Recognition of a bacterial HPt domain by a nanobody

The site on this target, a bacterial HPt domain-containing protein, posed a problem of mixed chemistry. Its helices presented leucine, valine, isoleucine and aromatic side chains among glutamates and lysines, with a proline-rich loop alongside. A binder had to cover the nonpolar surface while accommodating charged groups that are costly to take out of water.

Target sequence: MPDEQEPVLNKQAALELCDDDEELFLEIVVAYLEDAIEHSRQLLFALEAGDAHEVEERAHALKGASANICAGPVREAALQLERAGRNKDLSQTPQLYKVFKKEFERLLEYLKSLPPPSEGG

Starting nanobody (VHH): QLQLVESGGGLVQAGGSMRLSCAASGFTNIISMGWHRQAPGKQRELVAKIDLTRPRYDDSVKGRFTISRDNTKNTVYLQMNSLKVEDTAVYYCAAGAIGDLILDTYWGQGTQVTVSS

Here is the predicted structure of the unmutated complex.
């Protein structure tokens, strides 16, 4: 049986938030990538330092930003890291970080395949 | 080994055209590629770039320069038309690439573009 997979990004929902403006959507996605990469760098530093508060804060930011572009799997991976930081239990965060990294890389692959904003024009 | 290789620079008369190429090798997650330039005594400035699929241009080159990429070769091109003496500069290829969730900017060696009057 085919395995039903949650989409790495719900493009229809994201475009509806942008009033179907594809150029605005791409602008928002580029801004998201810049912010998410910086928060991911800070998250890694926090994980290496064992700083649960910073893990929670960086993961919270990643969760919110990913939700804003309708990137469900990355959002969910960030949520698990946020919970670990909030609970001050970093024992499973190496595995949680691997999942987050995998989902973020899947999102990057999807985003690189998007058409230019004026393709239909 | 991560590498950006520029080609296409040289000498051209004002009003002429020139095409720069930049091929990237060894990268897996390039999210942006583009061109910066640096004239003598000036700061390096953005000329044009493609972020994911969105091209962006400095105002001084809009309508004269066109950036494009070959989706199959990790190669970006800069077509420069209606060249002016003030376009004289070293042109640097730049790539924004993600490795291990870290975004770094990588630079080529630069290629000289000289526009004579």
């Amino acid at each position: 049986m085919p395995d039903e997979q949650e989409p790495v990004l719900n493009k229809q929902a994201a475009l509806e938030l942008c009033d179907d403006d594809e150029e605005l959507f791409l602008e928002i996605v580029v801004a998201y990538l810049e912010d998410a990469i910086e928060h991911s760098r800070q998250l890694l530093f926090a994980l290496e330092a064992g700083d649960a508060h910073e893990v929670e804060e960086r993961a919270h930011a990643l969760k919110g930003a990913s939700a804003n572009i309708c990137a469900g799997p990355v959002r969910e991976a960030a949520l698990q890291l946020e919970r670990a930081g909030r609970n001050k239990d970093l024992s499973q965060t190496p595995q949680l970080y691997k999942v987050f990294k995998k989902e973020f890389e899947r999102l990057l692959e999807y985003l690189k395949s998007l058409p230019p904003p004026s393709e239909g024009g | 080994q991560l590498q950006l290789v520029e080609s296409g620079g040289g000498l051209v008369q004002a009003g002429g055209s020139m095409r720069l190429s930049c091929a990237a090798s060894g990268f897996t997650n390039i999210i942006s590629m583009g061109w910066h330039r640096q004239a003598p005594g000036k700061q390096r400035e953005l000329v044009a770039k493609i972020d994911l699929t969105r091209p962006r241009y400095d105002d001084s080159v809009k309508g004269r320069f066109t950036i494009s990429r070959d989706n199959t070769k990790n190669t970006v091109y800069l077509q420069m038309n209606s060249l002016k003496v003030e376009d004289t500069a070293v042109y640097y290829c730049a790539a924004g690439a993600i490795g291990d969730l870290i975004l770094d900017t990588y630079w080529g060696q630069g290629t000289q573009v000289t526009v004579s009057s």

All structures and outcomes here came from computed predictions of the interface, and none was measured. Residues are numbered sequentially along each chain, without an antibody numbering scheme.

In the starting model, the binder's CDR1 formed hydrogen bonds to target Lys112 through Asn29 and the backbone of Thr28. CDR2 lay against target Glu27, Val30, Leu33, Leu111, Lys112 and the proline-rich loop, while CDR3 covered the region around target Ile37, Lys101, Phe104 and Leu108. This nanobody was the first working design, meaning the best so far, on which each trial was built and against which it was judged.

Trial 1. Leu52→Tyr in CDR2 and Leu101→Asn in CDR3 were together computed to be unfavorable. Binder Leu52 had rested against target Leu33, Leu111 and Lys112, and binder Leu101 against target Ser40, Tyr97, Phe100, Lys101 and Phe104. The variant could not be placed reliably on the target. Either a bulky ring in the first patch or a polar amide in the second might have been responsible, and both leucines were retained.

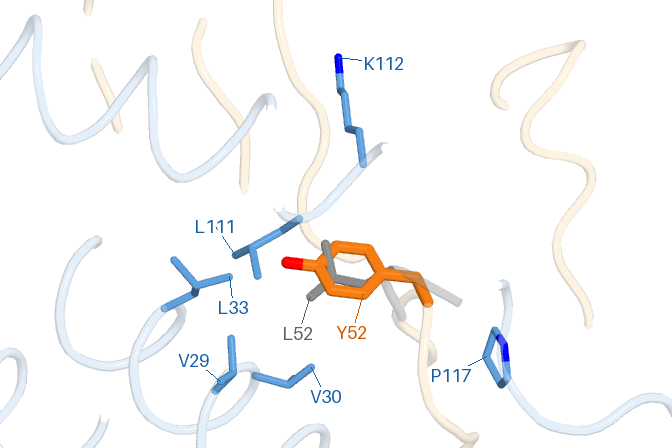
Leu52→Tyr near target Leu33, Leu111 and Lys112, with the old side chain in gray, the new one in orange and target residues in blue. In every panel, a dashed line is a polar contact in that particular model; the text follows the consensus of the predictions, so the two can differ.

Trial 2. Ile31→Val in CDR1 was predicted to be harmless, though it brought no gain. Isoleucine had only grazed target Leu108, whereas valine, shorter by one carbon, settled against it. The closer contact made no appreciable difference, and the working design kept its isoleucine.

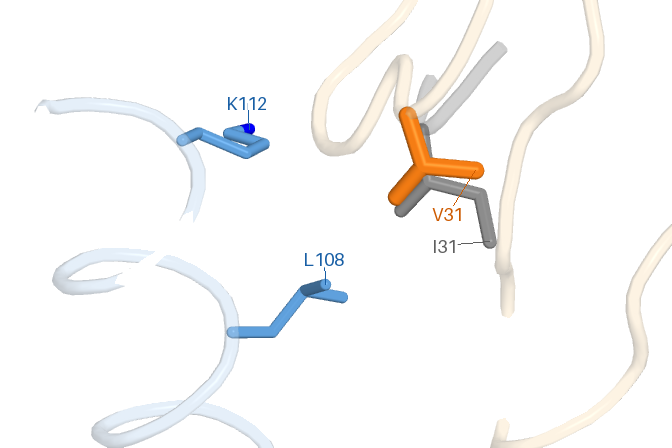
Ile31→Val beside target Leu108 and Lys112.

Trial 3. With Asp100→Tyr in CDR3, the modelled interface deteriorated. The aspartate had formed a salt bridge with target Lys101, and the variant had no dependable pose. A large neutral ring was probably a poor substitute as a partner for the lysine's ammonium group, and the mutation was dropped.

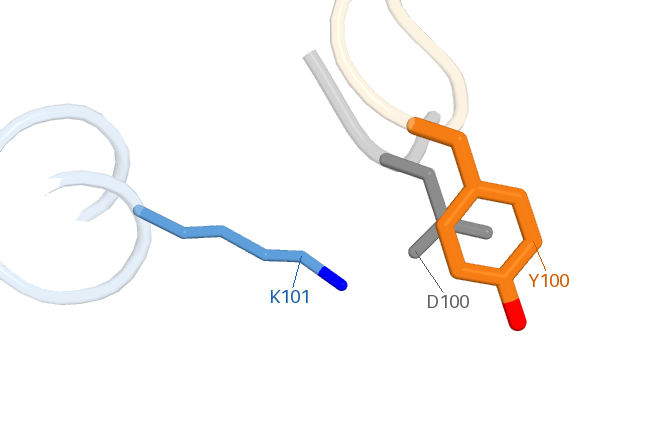
Asp100→Tyr beside target Lys101.

Trial 4. The adjacent CDR2 mutations Asp51→Asn and Leu52→Phe were expected to hurt binding. Binder Asp51 had lain against target Val30, next to the nonpolar patch occupied by binder Leu52. With a charge removed and a side chain enlarged at once, the model gave no trustworthy arrangement. The effects could not be separated, and neither mutation was kept.

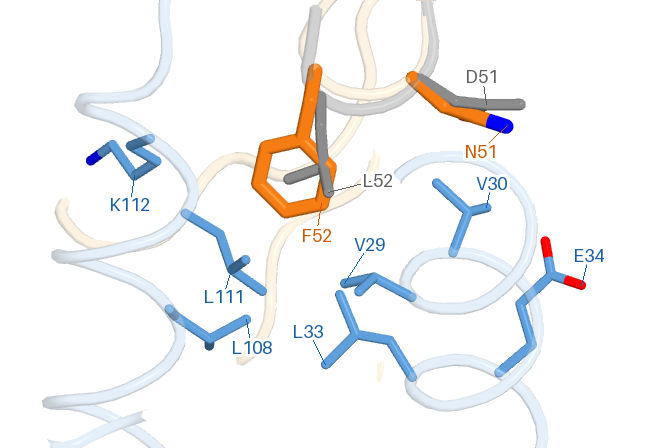
Asp51→Asn and Leu52→Phe among target Val30, Leu33, Glu34 and Leu111.

Trial 5. Asp51→His, made alone, was predicted to be harmful. The aspartate's contact with target Val30 gave way to an uncertain placement of the binder. Position 51 was therefore sensitive in its own right, although the contacts did not show whether size, charge or loop shape mattered. Aspartate stayed.

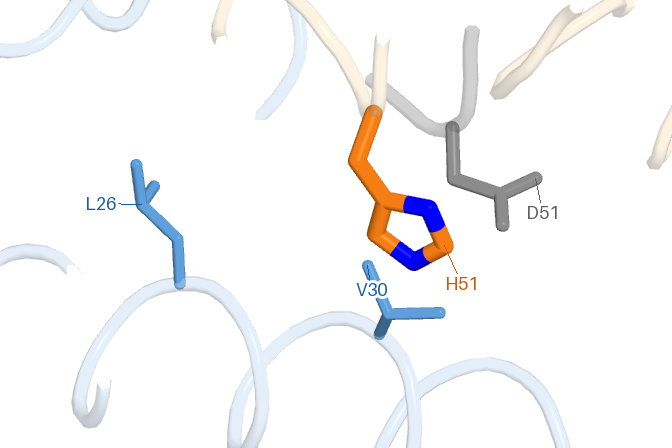
Asp51→His near target Leu26 and Val30.

Trial 6. Asn29→Leu in CDR1 was computed to be unfavorable. The asparagine had been hydrogen-bonded to target Lys112, and no reliable complex emerged without it. Leucine is similar in size but has no polar side-chain atoms, so the missing hydrogen bond was a plausible cause. The working design was unchanged.

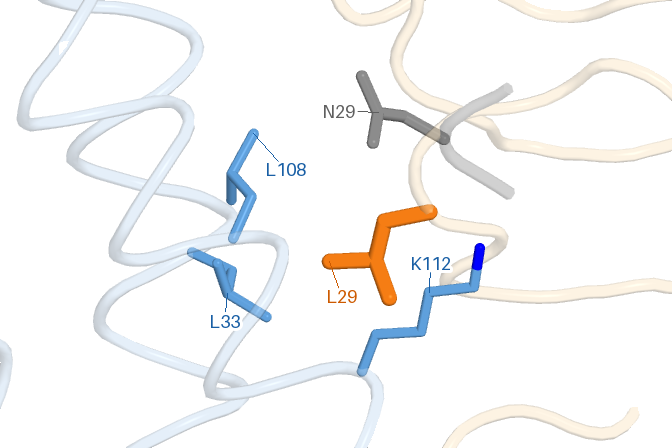
Asn29→Leu near target Leu33, Leu108 and Lys112.

Trial 7. Ile30→Gln in CDR1, combined with Leu101→Val in CDR3, made the modelled interface deteriorate. Binder Ile30 had merely brushed target Lys112, while binder Leu101 had reached the aromatic cluster of target Tyr97, Phe100 and Phe104. Valine may have been too short for that cluster, but the variant's pose was uncertain and the glutamine could not be ruled out. Both were discarded.

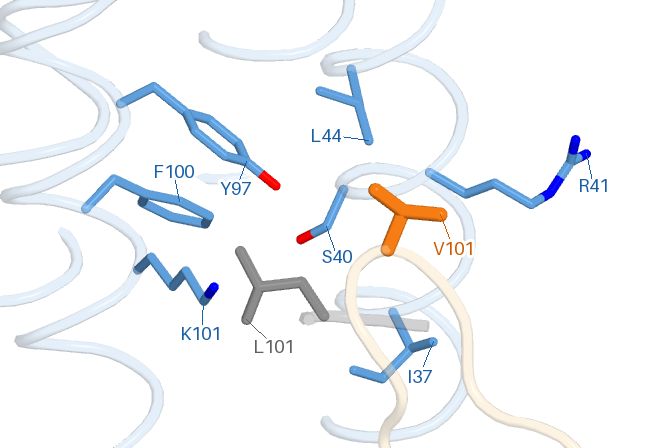
Leu101→Val, with the variant laid onto the earlier design's pose, near target Ser40, Tyr97, Phe100 and Lys101.

Trial 8. Leu52→Tyr paired with Ile98→Val in CDR3 was predicted to be harmful. Binder Ile98 had touched target Ile37 and Leu108, extending the nonpolar contact made by binder Leu52, and the new side chains could not be located with confidence. Every variant with an aromatic residue at position 52 had fared poorly, which suggested limited room, though each had carried a second mutation. The pair was set aside.

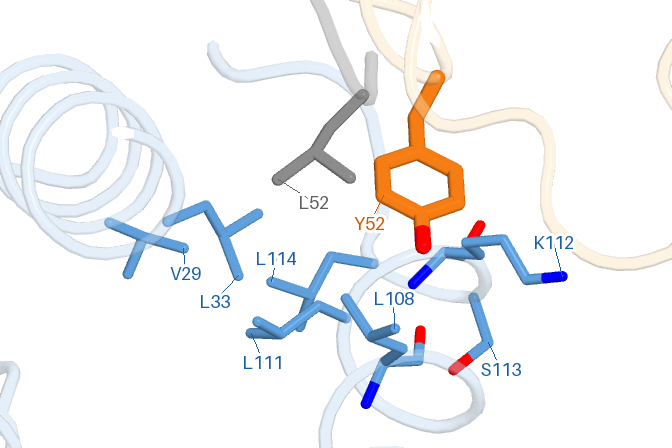
Leu52→Tyr, with the variant superimposed on the earlier design's pose, near target Leu33, Leu108, Leu111 and Lys112.

Trial 9. Asn29→Trp was expected to hurt. The small amide that had bonded to target Lys112 became a large indole, and the model found no convincing fit. As with leucine, extra nonpolar surface apparently did not replace a hydrogen-bond acceptor, and asparagine remained.

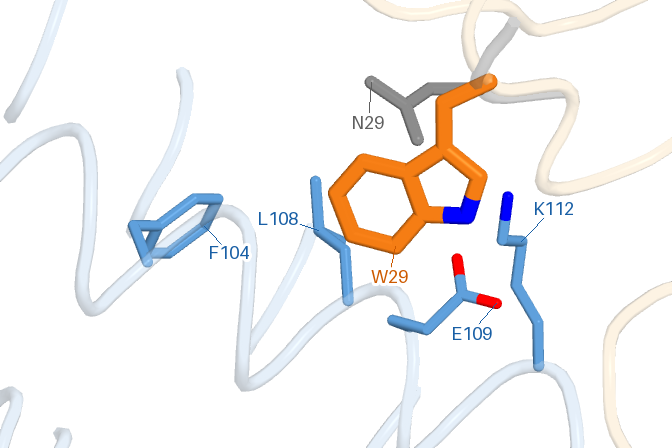
Asn29→Trp, with the variant laid onto the earlier design's pose, near target Leu108, Glu109 and Lys112.

Trial 10. With Arg54→Leu in CDR2, the modelled interface improved greatly. The arginine had leaned on target Glu27 without forming a salt bridge. Leucine lay against both Glu23 and Glu27 of the target, although binder Leu101 lost touch with target Tyr97 and Phe100. A compact nonpolar group may have covered the glutamates' methylene groups without the cost of ordering and desolvating an unpaired arginine. Leu54 entered the working design.

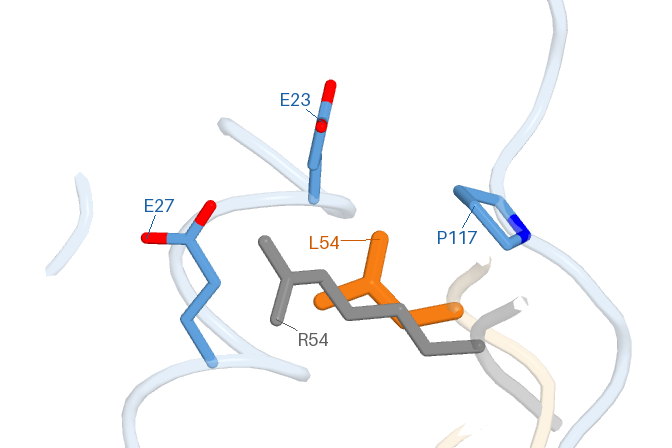
Arg54→Leu with target Glu23, Glu27 and Pro117.

Trial 11. Asn29→Val was computed to be unfavorable. In place of the hydrogen bond to target Lys112, valine made only glancing contact with target Leu108, Glu109 and Lys112. Farther away, binder Leu54 parted from target Glu27, and binder Asp100 lost its salt bridge to target Lys101. The asparagine may thus have helped to hold the whole binder in register, and it was retained.

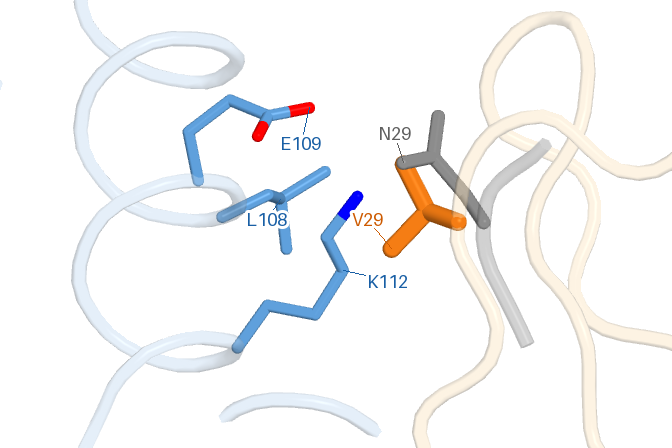
Asn29→Val beside target Leu108, Glu109 and Lys112.

Trial 12. Ile31→Val in CDR1 and Leu103→Tyr in CDR3 were jointly predicted to be helpful. Valine fitted against target Leu108 and Lys112, where isoleucine had scarcely reached the former. Tyrosine only skimmed target Ile37, on which leucine had rested, but binder Leu101 regained target Tyr97 and Phe100. Valine alone had been neutral in an earlier design, so the gain could have come from the tyrosine, the pairing or the changed background. Both mutations were carried forward.

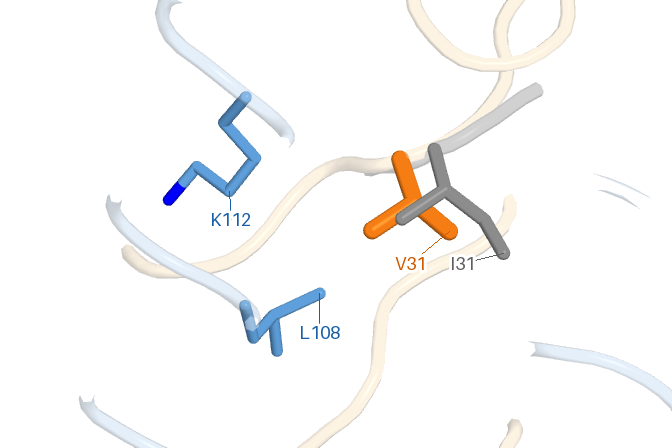
Ile31→Val with target Leu108 and Lys112.

Trial 13. Thr53→Ala in CDR2 was computed to be favorable. Threonine had contacted target Pro115 and Pro116 and formed a hydrogen bond to the backbone of the former; alanine kept only the contact with Pro116. Binder Leu54 also lost target Glu23, and binder Leu101 lost target Tyr97. These losses did not explain the gain, though a small side chain may have sat more easily against the stiff proline loop. Ala53 joined the working design.

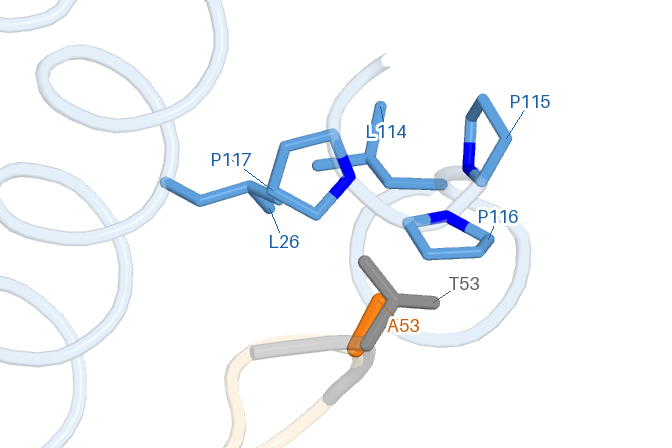
Thr53→Ala near target Leu26, Pro115, Pro116 and Pro117.

Trial 14. Ile98→Val left the modelled interface about as good as before. Isoleucine had spanned target Leu33, Ile37 and Leu108. Valine kept Ile37 and Leu108, and binder Tyr103 came to rest on target Ile37, perhaps offsetting the loss of Leu33. With nothing gained, isoleucine stayed.

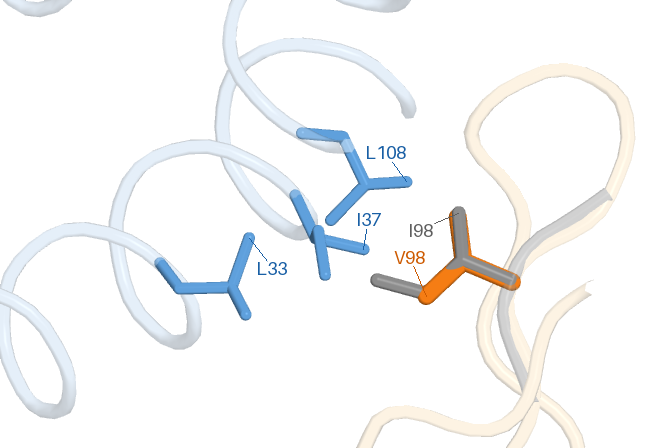
Ile98→Val among target Leu33, Ile37 and Leu108.

Trial 15. Asp51→Val together with Ile98→Val was expected to hurt. Binder Val51 still touched target Val30 and removed a negative charge from the vicinity of target Glu34. Binder Val98 kept only target Leu108, while binder Tyr103 again met target Ile37. Because Ile98→Val alone had been neutral in the same design, the harm probably came from Asp51→Val or the combination. Relieving the apparent repulsion was not enough, and neither mutation was adopted.

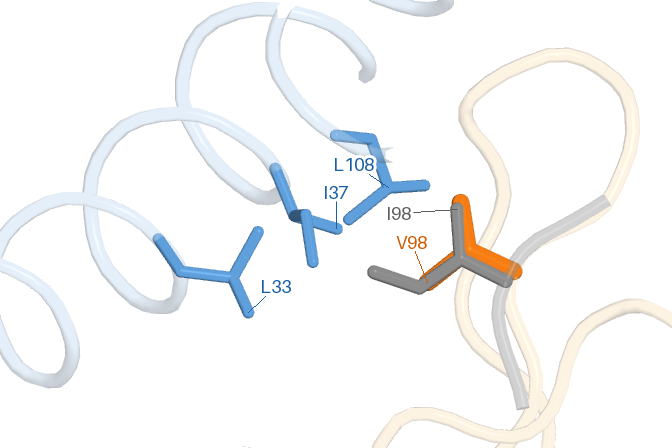
Ile98→Val in the double mutant, with target Leu33, Ile37 and Leu108.

Trial 16. Ala97→Thr in CDR3 was predicted to be helpful. Neither residue made persistent contact with the target, so the contacts offered no explanation. The β-branched threonine might have steadied the loop that presented binder Ile98 and Leu101, but this was conjecture. Thr97 was taken into the working design.

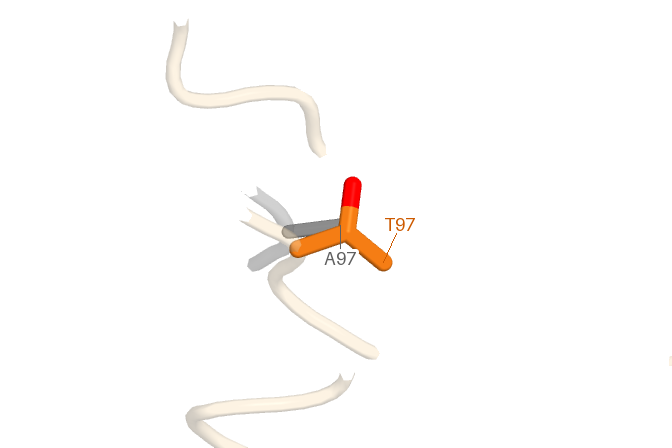
Ala97→Thr, with no target residue close enough to be drawn.

Trial 17. Asp100→Gln was computed to be neutral. Aspartate had lain against target Lys101 in a salt bridge, but also close to the like charge of target Glu105. Glutamine formed a hydrogen bond to the same lysine. Giving up an attraction and a repulsion together may have balanced out, and the aspartate was kept.

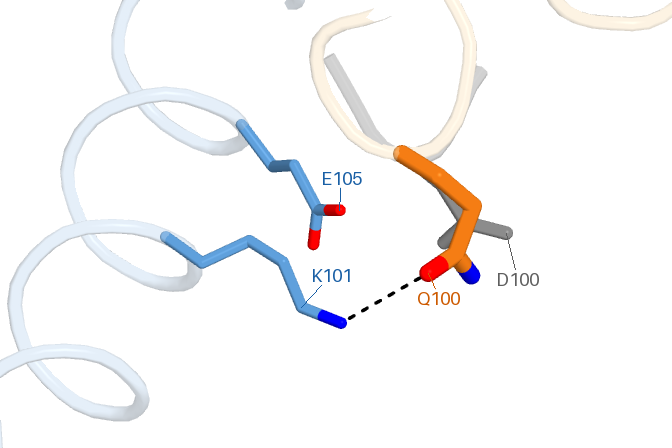
Asp100→Gln beside target Lys101 and Glu105.

Trial 18. Asp100→Tyr, now made in the current working design, was again predicted to be harmful. Tyrosine removed the like charge near target Glu105, as glutamine had, but it hardly touched target Lys101. The comparison suggested that a polar bond to this lysine mattered more than the charge itself. The mutation was not retained.

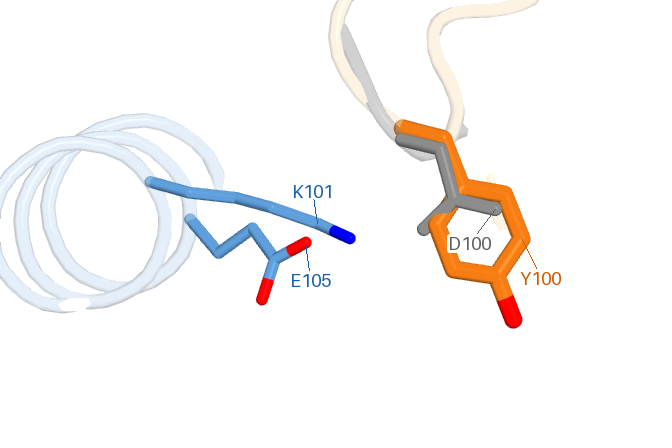
Asp100→Tyr beside target Lys101 and Glu105.

Trial 19. Arg56→Val in CDR2 was expected neither to help nor to hurt. Arginine had made marginal contact with target Val30, and valine made no lasting contact at all. The position appeared to be peripheral, and the working design stood.

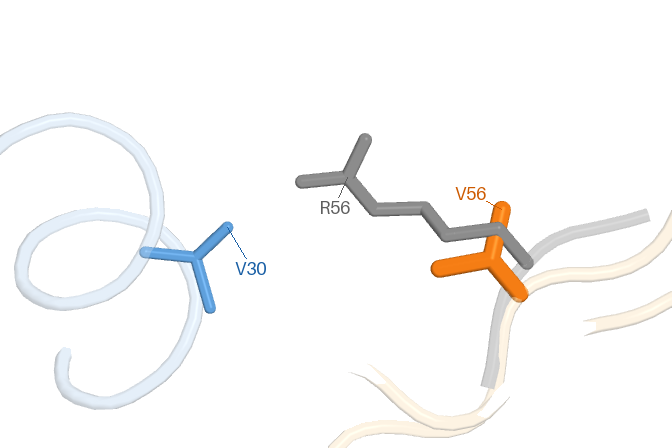
Arg56→Val near target Val30.

The best design overall was that of trial 16, which carried Ile31→Val, Thr53→Ala, Arg54→Leu, Ala97→Thr and Leu103→Tyr. Its interface was modelled with confidence and was predicted to be far better than that of the starting nanobody.

Final sequence: QLQLVESGGGLVQAGGSMRLSCAASGFTNIVSMGWHRQAPGKQRELVAKIDLALPRYDDSVKGRFTISRDNTKNTVYLQMNSLKVEDTAVYYCAAGTIGDLIYDTYWGQGTQVTVSS

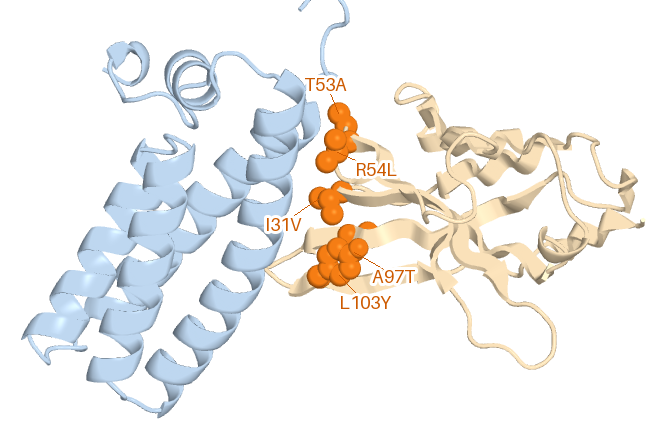
The whole final complex, with the target in pale blue, the binder in pale orange and the side chains that differ from the start as orange spheres.

Against this target, the predictions favored an interface carried by aliphatic side chains. In the final model, binder Leu52 covered target Val30, Leu33, Leu111 and Lys112. Binder Ile98, for which valine was tolerated on its own, covered target Leu33, Ile37 and Leu108, and binder Leu101 met target Ser40, Phe100, Lys101 and Phe104. The largest gain came from leucine in place of arginine at binder position 54, finally lying against target Leu26 and Glu27, so an acidic neighbor did not necessarily call for a basic partner. Alanine was preferred to threonine at position 53, facing the target's prolines. Binder Val31 and Tyr103 were favored as a pair, and Thr97 without any steady contact.

The predictions also favored polar partners for the target's lysines: aspartate or glutamine at binder position 100 for Lys101, and the backbone of binder Thr28 for Lys112. Binder Asn29 outperformed every replacement tried, although its initial hydrogen bond was not among the final contacts, and binder Asp51 was best left alone despite the nearby target Glu34. The changes to avoid were hydrophobic residues at binder position 29, histidine at 51 and tyrosine at 100. Asparagine or valine at 51, aromatic rings at 52 and asparagine or valine at 101 were also disfavored, with less certainty because they appeared only in double mutants.